Nanobody mutations against a Sphingomonas Rap1a domain protein

The target was the Rap1a immunity protein domain-containing protein from an unclassified Sphingomonas.

Target sequence: MRTGWVVAVALICAPAGAQAMSVGEFLNKANALKAKGIFAMGSPDIKLLQSEMKGVSDAYRADLTAAQQAGRTPHSCPPPVGKARIGAKELLAEFEAIPAAQRGMSVKAAFYAMMKKRFPC

Starting nanobody (VHH), numbered sequentially like the target: QVQLVESGGGMVQPGGSLRLSCAASGFTFSDYNASWVRRAPGKGPEWVSTISKDSSTINYADSVKGRFTISRDNAKNTLYLQMNSLKPEDTALYYCAALNVEELAKHWGQGTQVTVSS

Predicted structure:
Amino acid sequence: MRTGWVVAVALICAPAGAQAMSVGEFLNKANALKAKGIFAMGSPDIKLLQSEMKGVSDAYRADLTAAQQAGRTPHSCPPPVGKARIGAKELLAEFEAIPAAQRGMSVKAAFYAMMKKRFPC
Amino acid sequence: QVQLVESGGGMVQPGGSLRLSCAASGFTFSDYNASWVRRAPGKGPEWVSTISKDSSTINYADSVKGRFTISRDNAKNTLYLQMNSLKPEDTALYYCAALNVEELAKHWGQGTQVTVSS
């Protein structure tokens, strides 16, 4: 247990303080926006949901880069940036397919599971 | 890059008319519901009008019904607001907005100034 290789192990530890939204919370907010239709323009929840997905996507990309730099197998093997476009509509459909009893899981965990399923190495 | 660019604002006397335009680029405008929102000096945003992506549903705020007409041309990626019988209380910065709730996406323009004064 030398400090040099312990520092390399610390690069594997994702920030533990990220409070990730659950799939259930994400779906509840997305469905409330759909019910409002055109009146959702003023809702802060569109920006909140976009920010959650940006944070998850950024973390995913950082994890892929970290694995590559360390010579480890990455979490999953997506196509190059710009060729793996997953829109919010497609993401919501994947989340709605998760059984209601399992929607306590985080959006991050669900996104990673989806990417592993779609783009195995 | 996503852009919404409003134009057609200006100064007009009470009872006059203006036609606002909003040019959309960098996204598929025809998949978006579109709205006009205005902000009067010292006030928060006020919804003016909304048109669905296929123009089948149109709504107006009570304060503008019968005077304003919203329309869109999806082939030109453009939203319009015809404003007739303008009143001093219509003075505001007018914003174009586009919303697609299925994609959790919304876009705003920079606004165009409309000033109605005698």

All structures and outcomes below were predicted computationally, and none was measured.

Trial 1 tried p.Leu104Ile in the binder's CDR3 loop; binding to the target dropped, per the model. The mutation only moved a branch in a hydrophobic side chain, but neither version could be placed reliably on the target, so contacts offered no explanation. The starting sequence remained the working design.

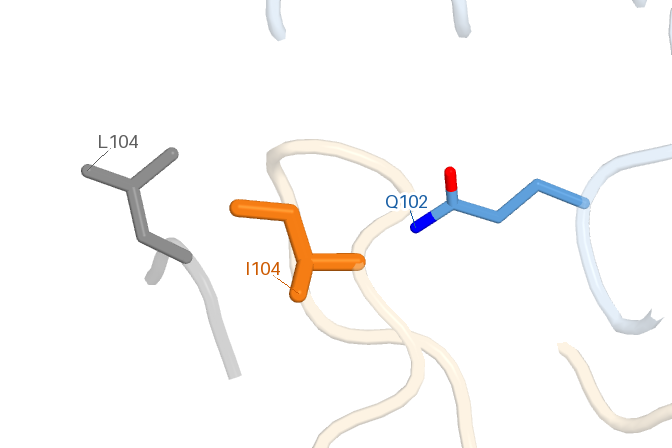
The p.Leu104Ile site near target Gln102, with the old binder overlaid on the new pose, the old side chain gray, the new one orange and the target residue blue. Each close-up shows one of several predicted models, with close polar atoms joined by dashes; a bond that most other predictions lack is treated as absent in the text.

In trial 2, the interaction made by the p.Glu103Gln and p.Ala105His variant lost predicted strength against the working design. The pair removed a negative charge from CDR3 and added a ring nearby. The binding mode was still uncertain, and neither mutation could be blamed separately.

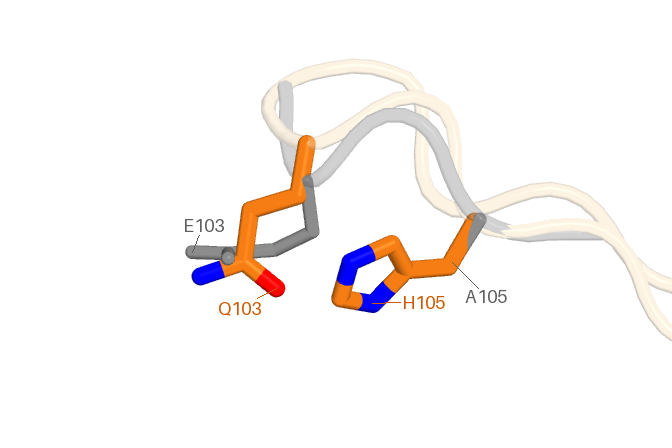
The p.Glu103Gln and p.Ala105His sites, with the old binder overlaid on the new pose and no target residue near enough to draw.

Trial 3, p.Glu102Asp with p.Glu103Asp, was computed to be unfavorable. Both CDR3 side chains kept their charge and became one carbon shorter. No dependable complex emerged to show whether the lost reach mattered.

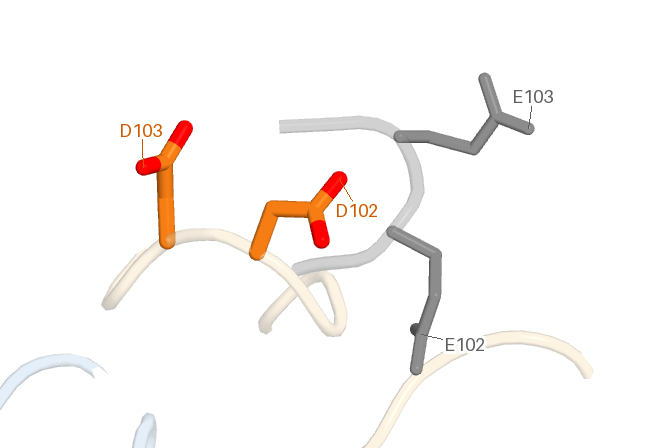
The p.Glu102Asp and p.Glu103Asp sites, with the old binder overlaid on the new pose and no target residue in range.

After p.Leu99Asp in trial 4, the binder was expected to bind more loosely. A hydrophobic CDR3 side chain became a charged one, which is generally costly to bury, although its position against the target was unresolved.

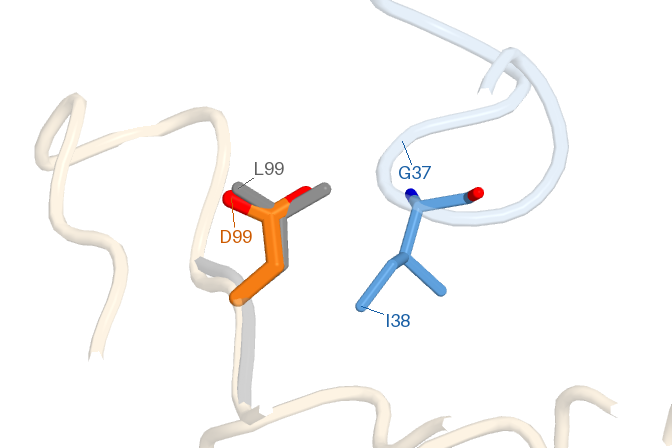
The p.Leu99Asp site near target Gly37 and Ile38, with the old binder overlaid on the new pose.

Judged against the working design, the p.Val101Arg variant of trial 5 had a looser predicted hold. A long, positive side chain replaced a compact, nonpolar one in CDR3. The modelled placement was too uncertain to supply a reason.

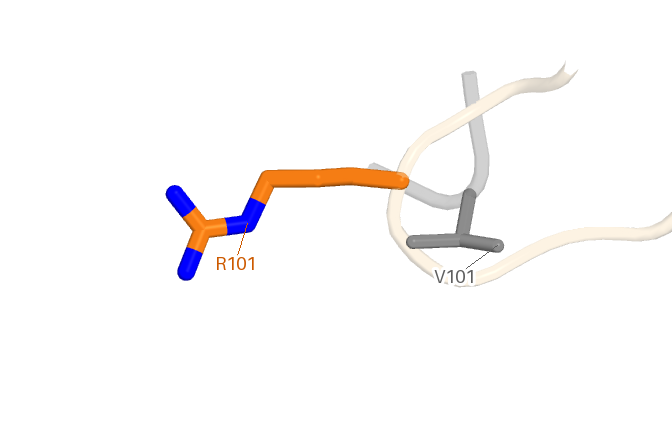
The p.Val101Arg site, with the old binder overlaid on the new pose and no target residue in range.

Trial 6 tried p.Glu103Thr; modelled binding fell, again without trustworthy contacts. Variants carrying glutamine, aspartate or threonine here had now all lost ground. This suggested a preference for glutamate, though only threonine had been tested alone.

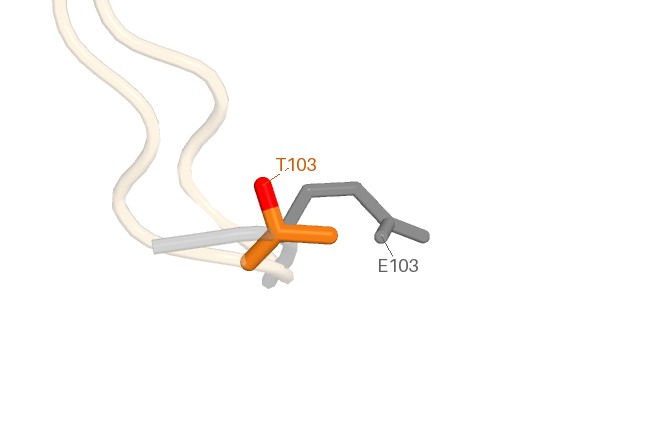
The p.Glu103Thr site, with the old binder overlaid on the new pose and no target residue in range.

In trial 7, the interaction made by the p.Ala98Tyr variant lost computed strength. A large aromatic ring at the base of CDR3 might have disturbed the loop, but there was no reliable complex in which to check that.

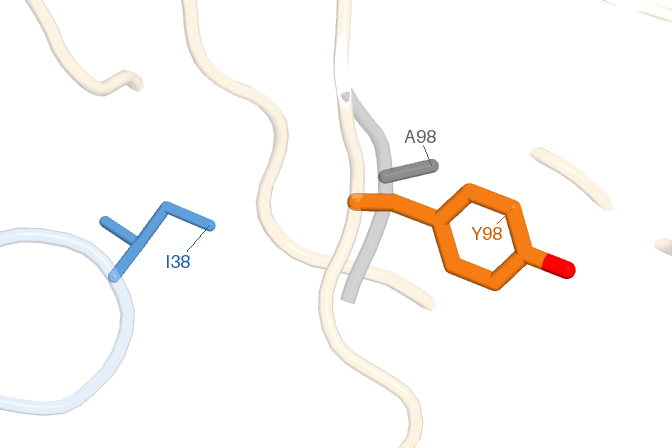
The p.Ala98Tyr site near target Ile38, with the old binder overlaid on the new pose.

Trial 8, p.Glu102Asp alone, was predicted to be unfavorable. Shortening this one acidic side chain was thus enough to cost something, for reasons the unsettled binding mode did not reveal. The working design was still the starting sequence.

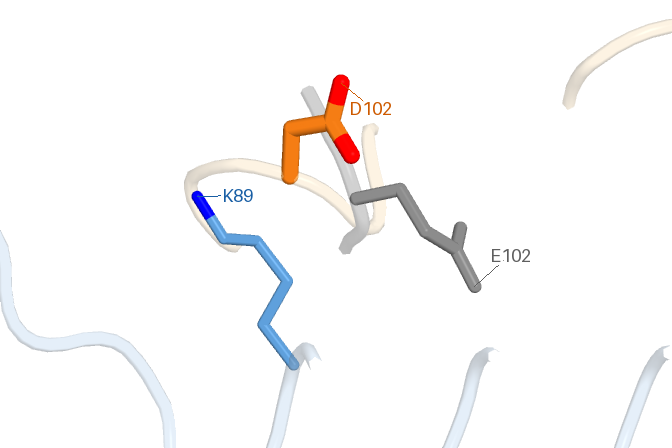
The p.Glu102Asp site near target Lys89, with the old binder overlaid on the new pose.

After p.Thr50Val in CDR2, in trial 9, the binder was predicted to bind tighter, and this became the working design. It now took up a credible position, with Val50 against target Ile38. Valine has threonine's shape with a methyl in place of the hydroxyl, which probably suited that nonpolar neighbor better. In the same complex, binder Leu99 lay against target Ala40, Met41 and Ile46.

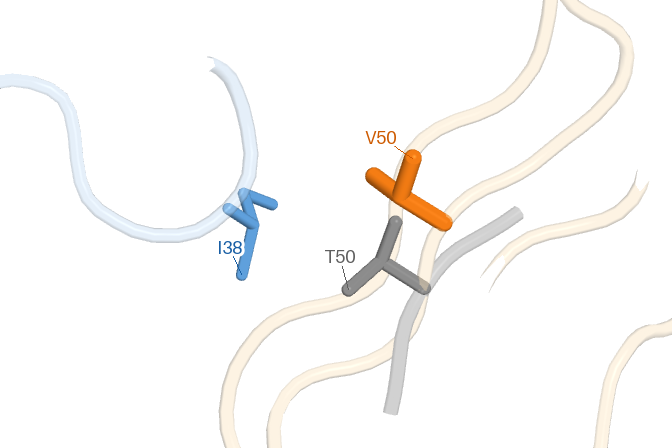
The p.Thr50Val site beside target Ile38.

Judged against the working design, trial 10's variant with p.Leu99Gly and p.Glu103Leu had a far looser predicted hold and no longer settled reliably on the target. Glycine removed the side chain that had covered target Ala40, Met41 and Ile46, whereas binder Glu103 had only grazed target Gly87, Ala88 and Lys89. Lost hydrophobic packing was a plausible cause, but the mutations were not separated. Both were dropped.

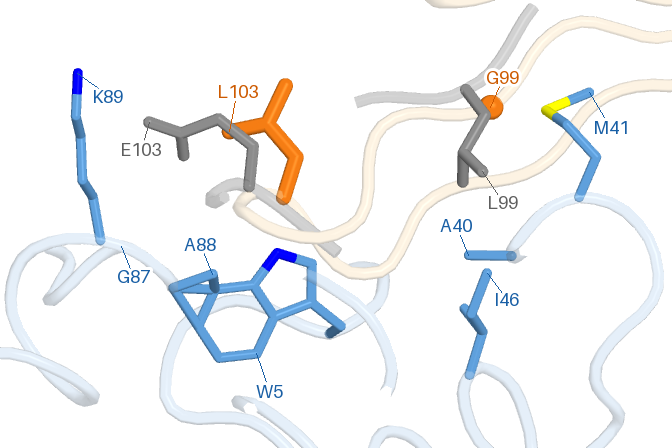
The p.Leu99Gly and p.Glu103Leu sites with target Trp5, Ala40, Met41, Ile46, Gly87, Ala88 and Lys89.

Trial 11 tried p.Leu104Ile with p.Lys106Leu; binding rose, per the model, and both were carried forward. Binder Leu104 had contacted target Phe26, Leu49 and Ala88. Ile104 met Ile46, Leu49, Met53 and Ala88, and kept the hydrogen bond from its backbone to target Gln50. Binder Lys106 had rested on target Met41 and hydrogen-bonded to its backbone, while Leu106 leaned on target Ile46 instead. Binder Glu103 also gained a hydrogen bond to the backbone of target Ala88. Hydrophobic packing around Ile46 may have helped outweigh the lost lysine bond. Since p.Leu104Ile alone had hurt the starting sequence, isoleucine could not be called better in itself.

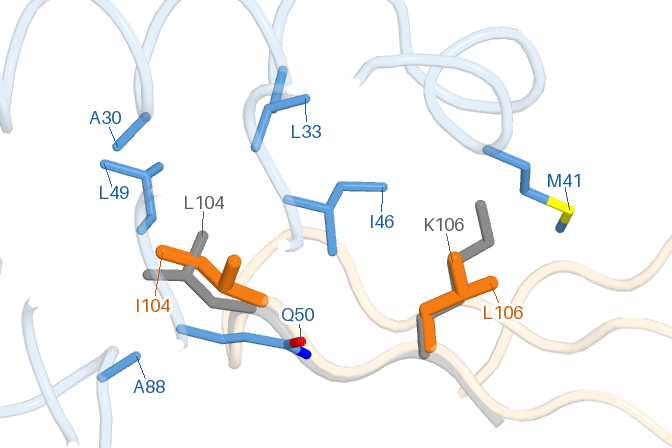
The p.Leu104Ile and p.Lys106Leu sites with target Ala30, Leu33, Met41, Ile46, Leu49, Gln50 and Ala88.

In trial 12, the interaction made by the p.Ile104Pro and p.Leu106Asn variant lost a great deal of predicted strength, and its placement became uncertain. Both old side chains had touched target Ile46. Proline constrains the backbone and lacks an amide hydrogen, which might have disrupted the bond to target Gln50, while polar asparagine seemed a poor partner for Ile46. Neither was kept.

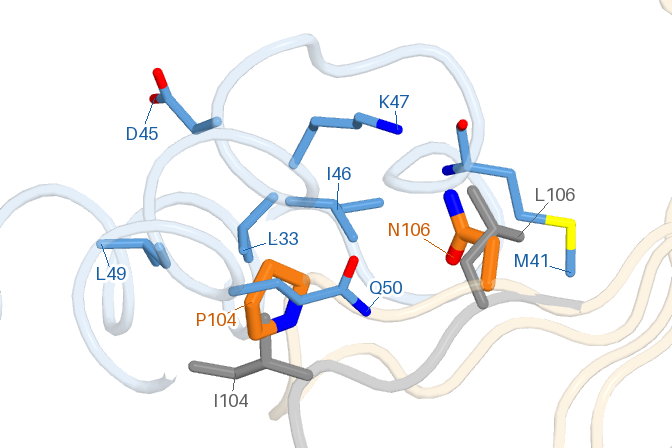
The p.Ile104Pro and p.Leu106Asn variant overlaid on the earlier pose, with target Leu33, Met41, Asp45, Ile46, Lys47, Leu49 and Gln50.

Trial 13, the reversion p.Leu106Lys, was computed to be strongly unfavorable and was discarded. A charged side chain replaced the leucine on target Ile46, and no convincing complex remained. This isolated Leu106 as important alongside Ile104. Lysine had been compatible with a defined complex alongside Leu104, so the two positions appeared to depend on each other.

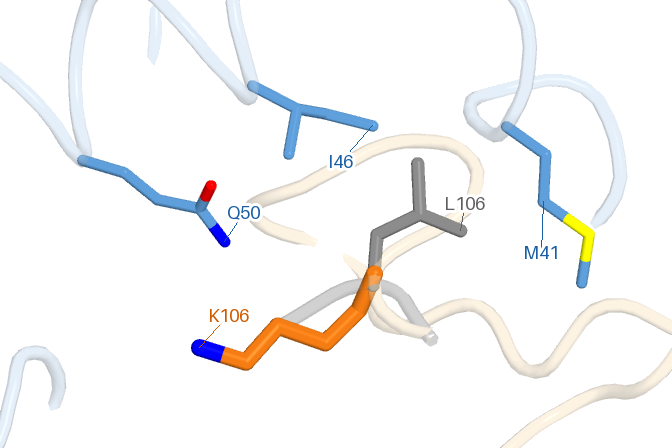
The p.Leu106Lys variant overlaid on the earlier pose, with target Met41, Ile46 and Gln50.

After p.Asn59Ile in CDR2, in trial 14, the binder was expected to bind about as before. Asn59 had contacted target Phe39, and isoleucine reached Ile38 as well. However, binder Glu103 lost its hydrogen bond to the backbone of target Ala88, so gain and loss may have cancelled. Asn59 stayed.

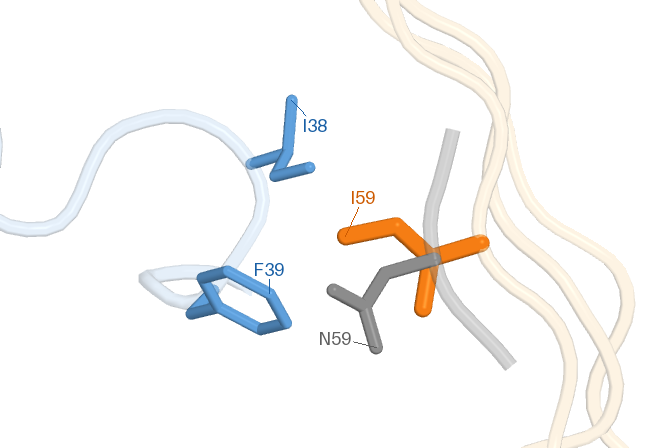
The p.Asn59Ile site beside target Ile38 and Phe39.

Judged against the working design, trial 15's variant with p.Ser35Lys and p.Val101Glu had a much looser modelled hold and no dependable placement. Ser35 in CDR1 had sat against target Met41, where a long, charged lysine might not fit. Binder Val101 had touched target Lys34, but offering that lysine an opposite charge did not rescue the pair. Both mutations were dropped.

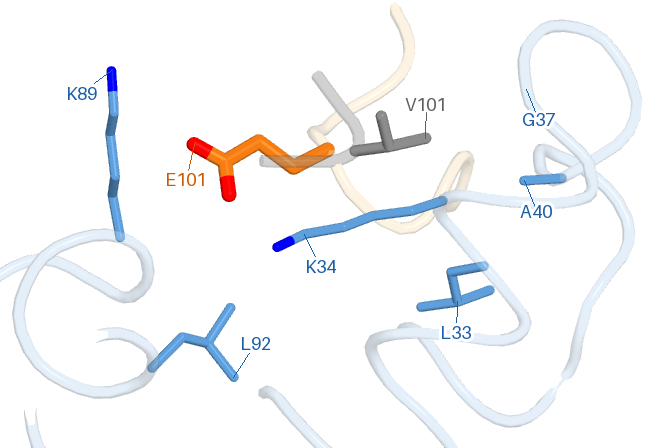
The p.Val101Glu site overlaid on the earlier pose, with target Leu33, Lys34, Gly37, Ala40, Lys89 and Leu92.

Trial 16 tried p.Val50Asp with p.Val101Phe; binding dropped sharply, per the model, and the binding mode became unclear. Aspartate put a charge where valine had met target Ile38, and phenylalanine added bulk beside target Lys34. Either could have been responsible, though a nonpolar preference at position 50 would fit threonine, valine and aspartate alike. Both valines stayed.

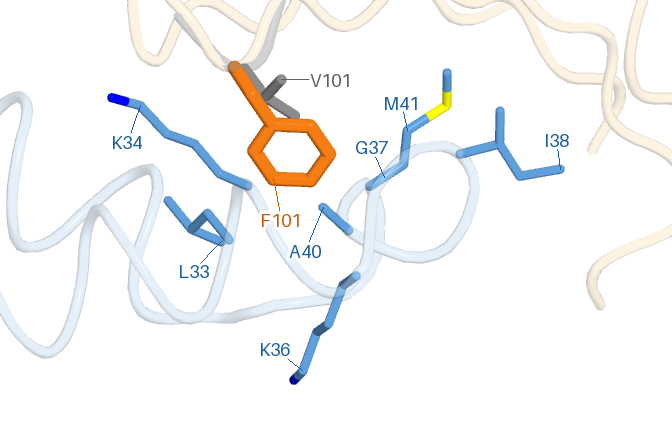
The p.Val101Phe site overlaid on the earlier pose, with target Leu33, Lys34, Lys36, Gly37, Ile38, Ala40 and Met41.

In trial 17, the interaction made by the p.Thr57Glu and p.Leu106Ile variant roughly kept the predicted strength of the working design. Position 57 in CDR2 still touched target Ile38, and position 106 still touched target Ile46. The former apparently tolerated a charge and the latter another branched hydrophobic residue. Neither mutation was adopted.

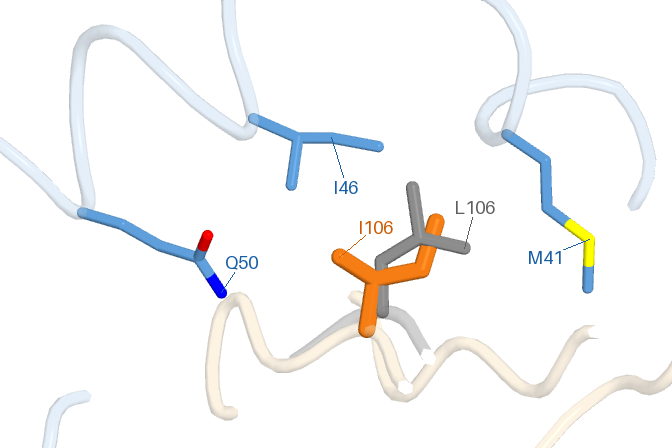
The p.Leu106Ile site with target Met41, Ile46 and Gln50.

Trial 18, p.Asn33Ile with p.Thr57Gln, was predicted to be favorable, and both entered the working design. In CDR1, Asn33 had contacted only target Ile38, whereas Ile33 spanned Ile38 and Met41. Binder Gln57 kept threonine's contact with Ile38. Fuller nonpolar cover of Met41 was a reasonable explanation, but neither mutation was tested alone.

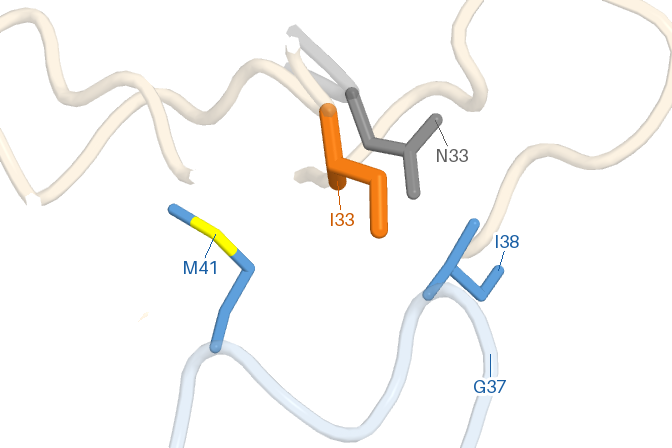
The p.Asn33Ile site with target Gly37, Ile38 and Met41.

After p.Ser35Thr and p.Leu99Val in trial 19, the binder was expected to bind far more loosely, and neither was kept. Thr35 still met target Met41. The shorter Val99 also kept Met41 but no longer reached target Ala40 or Ile46. Elsewhere, binder Ile33 lost Met41, and a new contact between binder Val101 and target Leu33 did not compensate. Leucine's reach probably mattered, although crowding by threonine's extra methyl could not be excluded.

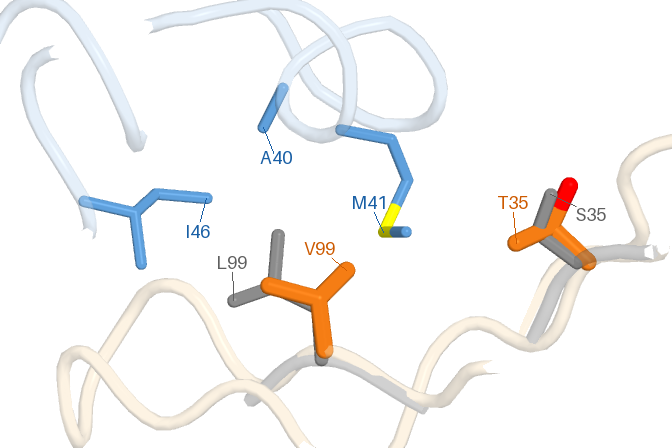
The p.Ser35Thr and p.Leu99Val sites with target Ala40, Met41 and Ile46.

The best design overall came from trial 18 and carried p.Asn33Ile, p.Thr50Val, p.Thr57Gln, p.Leu104Ile and p.Lys106Leu. Its predicted binding was far better than that of the starting nanobody, with moderate confidence in the modelled interface.

Final sequence: QVQLVESGGGMVQPGGSLRLSCAASGFTFSDYIASWVRRAPGKGPEWVSVISKDSSQINYADSVKGRFTISRDNAKNTLYLQMNSLKPEDTALYYCAALNVEEIALHWGQGTQVTVSS

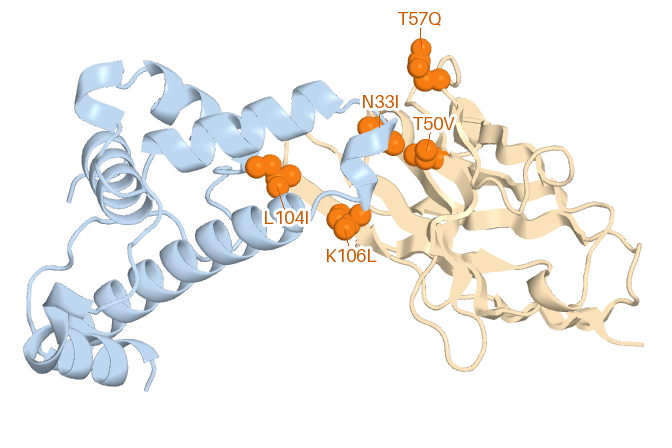
The whole final complex, with the target pale blue, the binder pale orange and side chains that differ from the start as orange spheres.

Taken together, the predictions favored a binder that covered the target's hydrophobic helical surface around Ile38, Met41 and Ile46 with aliphatic side chains. Binder Val50 and Ile33 met Ile38, with Ile33 extending to Met41, and Leu99 bridged target Ala40, Met41 and Ile46. Binder Ile104 lay among target Phe26, Ile46, Leu49, Met53 and Ala88, with its backbone bonded to Gln50. It was favored when paired with leucine, or apparently isoleucine, at position 106.

Around that core, the favored design kept a small Ser35 against target Met41, framework Trp47 against target Met41 and Gly42, and a compact Val101 against target Lys34. Binder Glu103 hydrogen-bonded to the backbone of target Ala88 and Lys89, and no variant replacing it helped, despite the like charge of target Glu90 nearby. Positions 57 and 59 appeared more permissive.

The predictions argued against shortening or charging Leu99, shortening Glu102, placing polar or charged residues at 50 or 106, adding bulk at 35 or 98, adding bulk or charge at 101, and putting proline at 104. Several of these cautions rested on paired mutations or uncertain complexes. The best-isolated preferences were for a nonpolar residue at 50, facing target Ile38, and another at 106, facing target Ile46.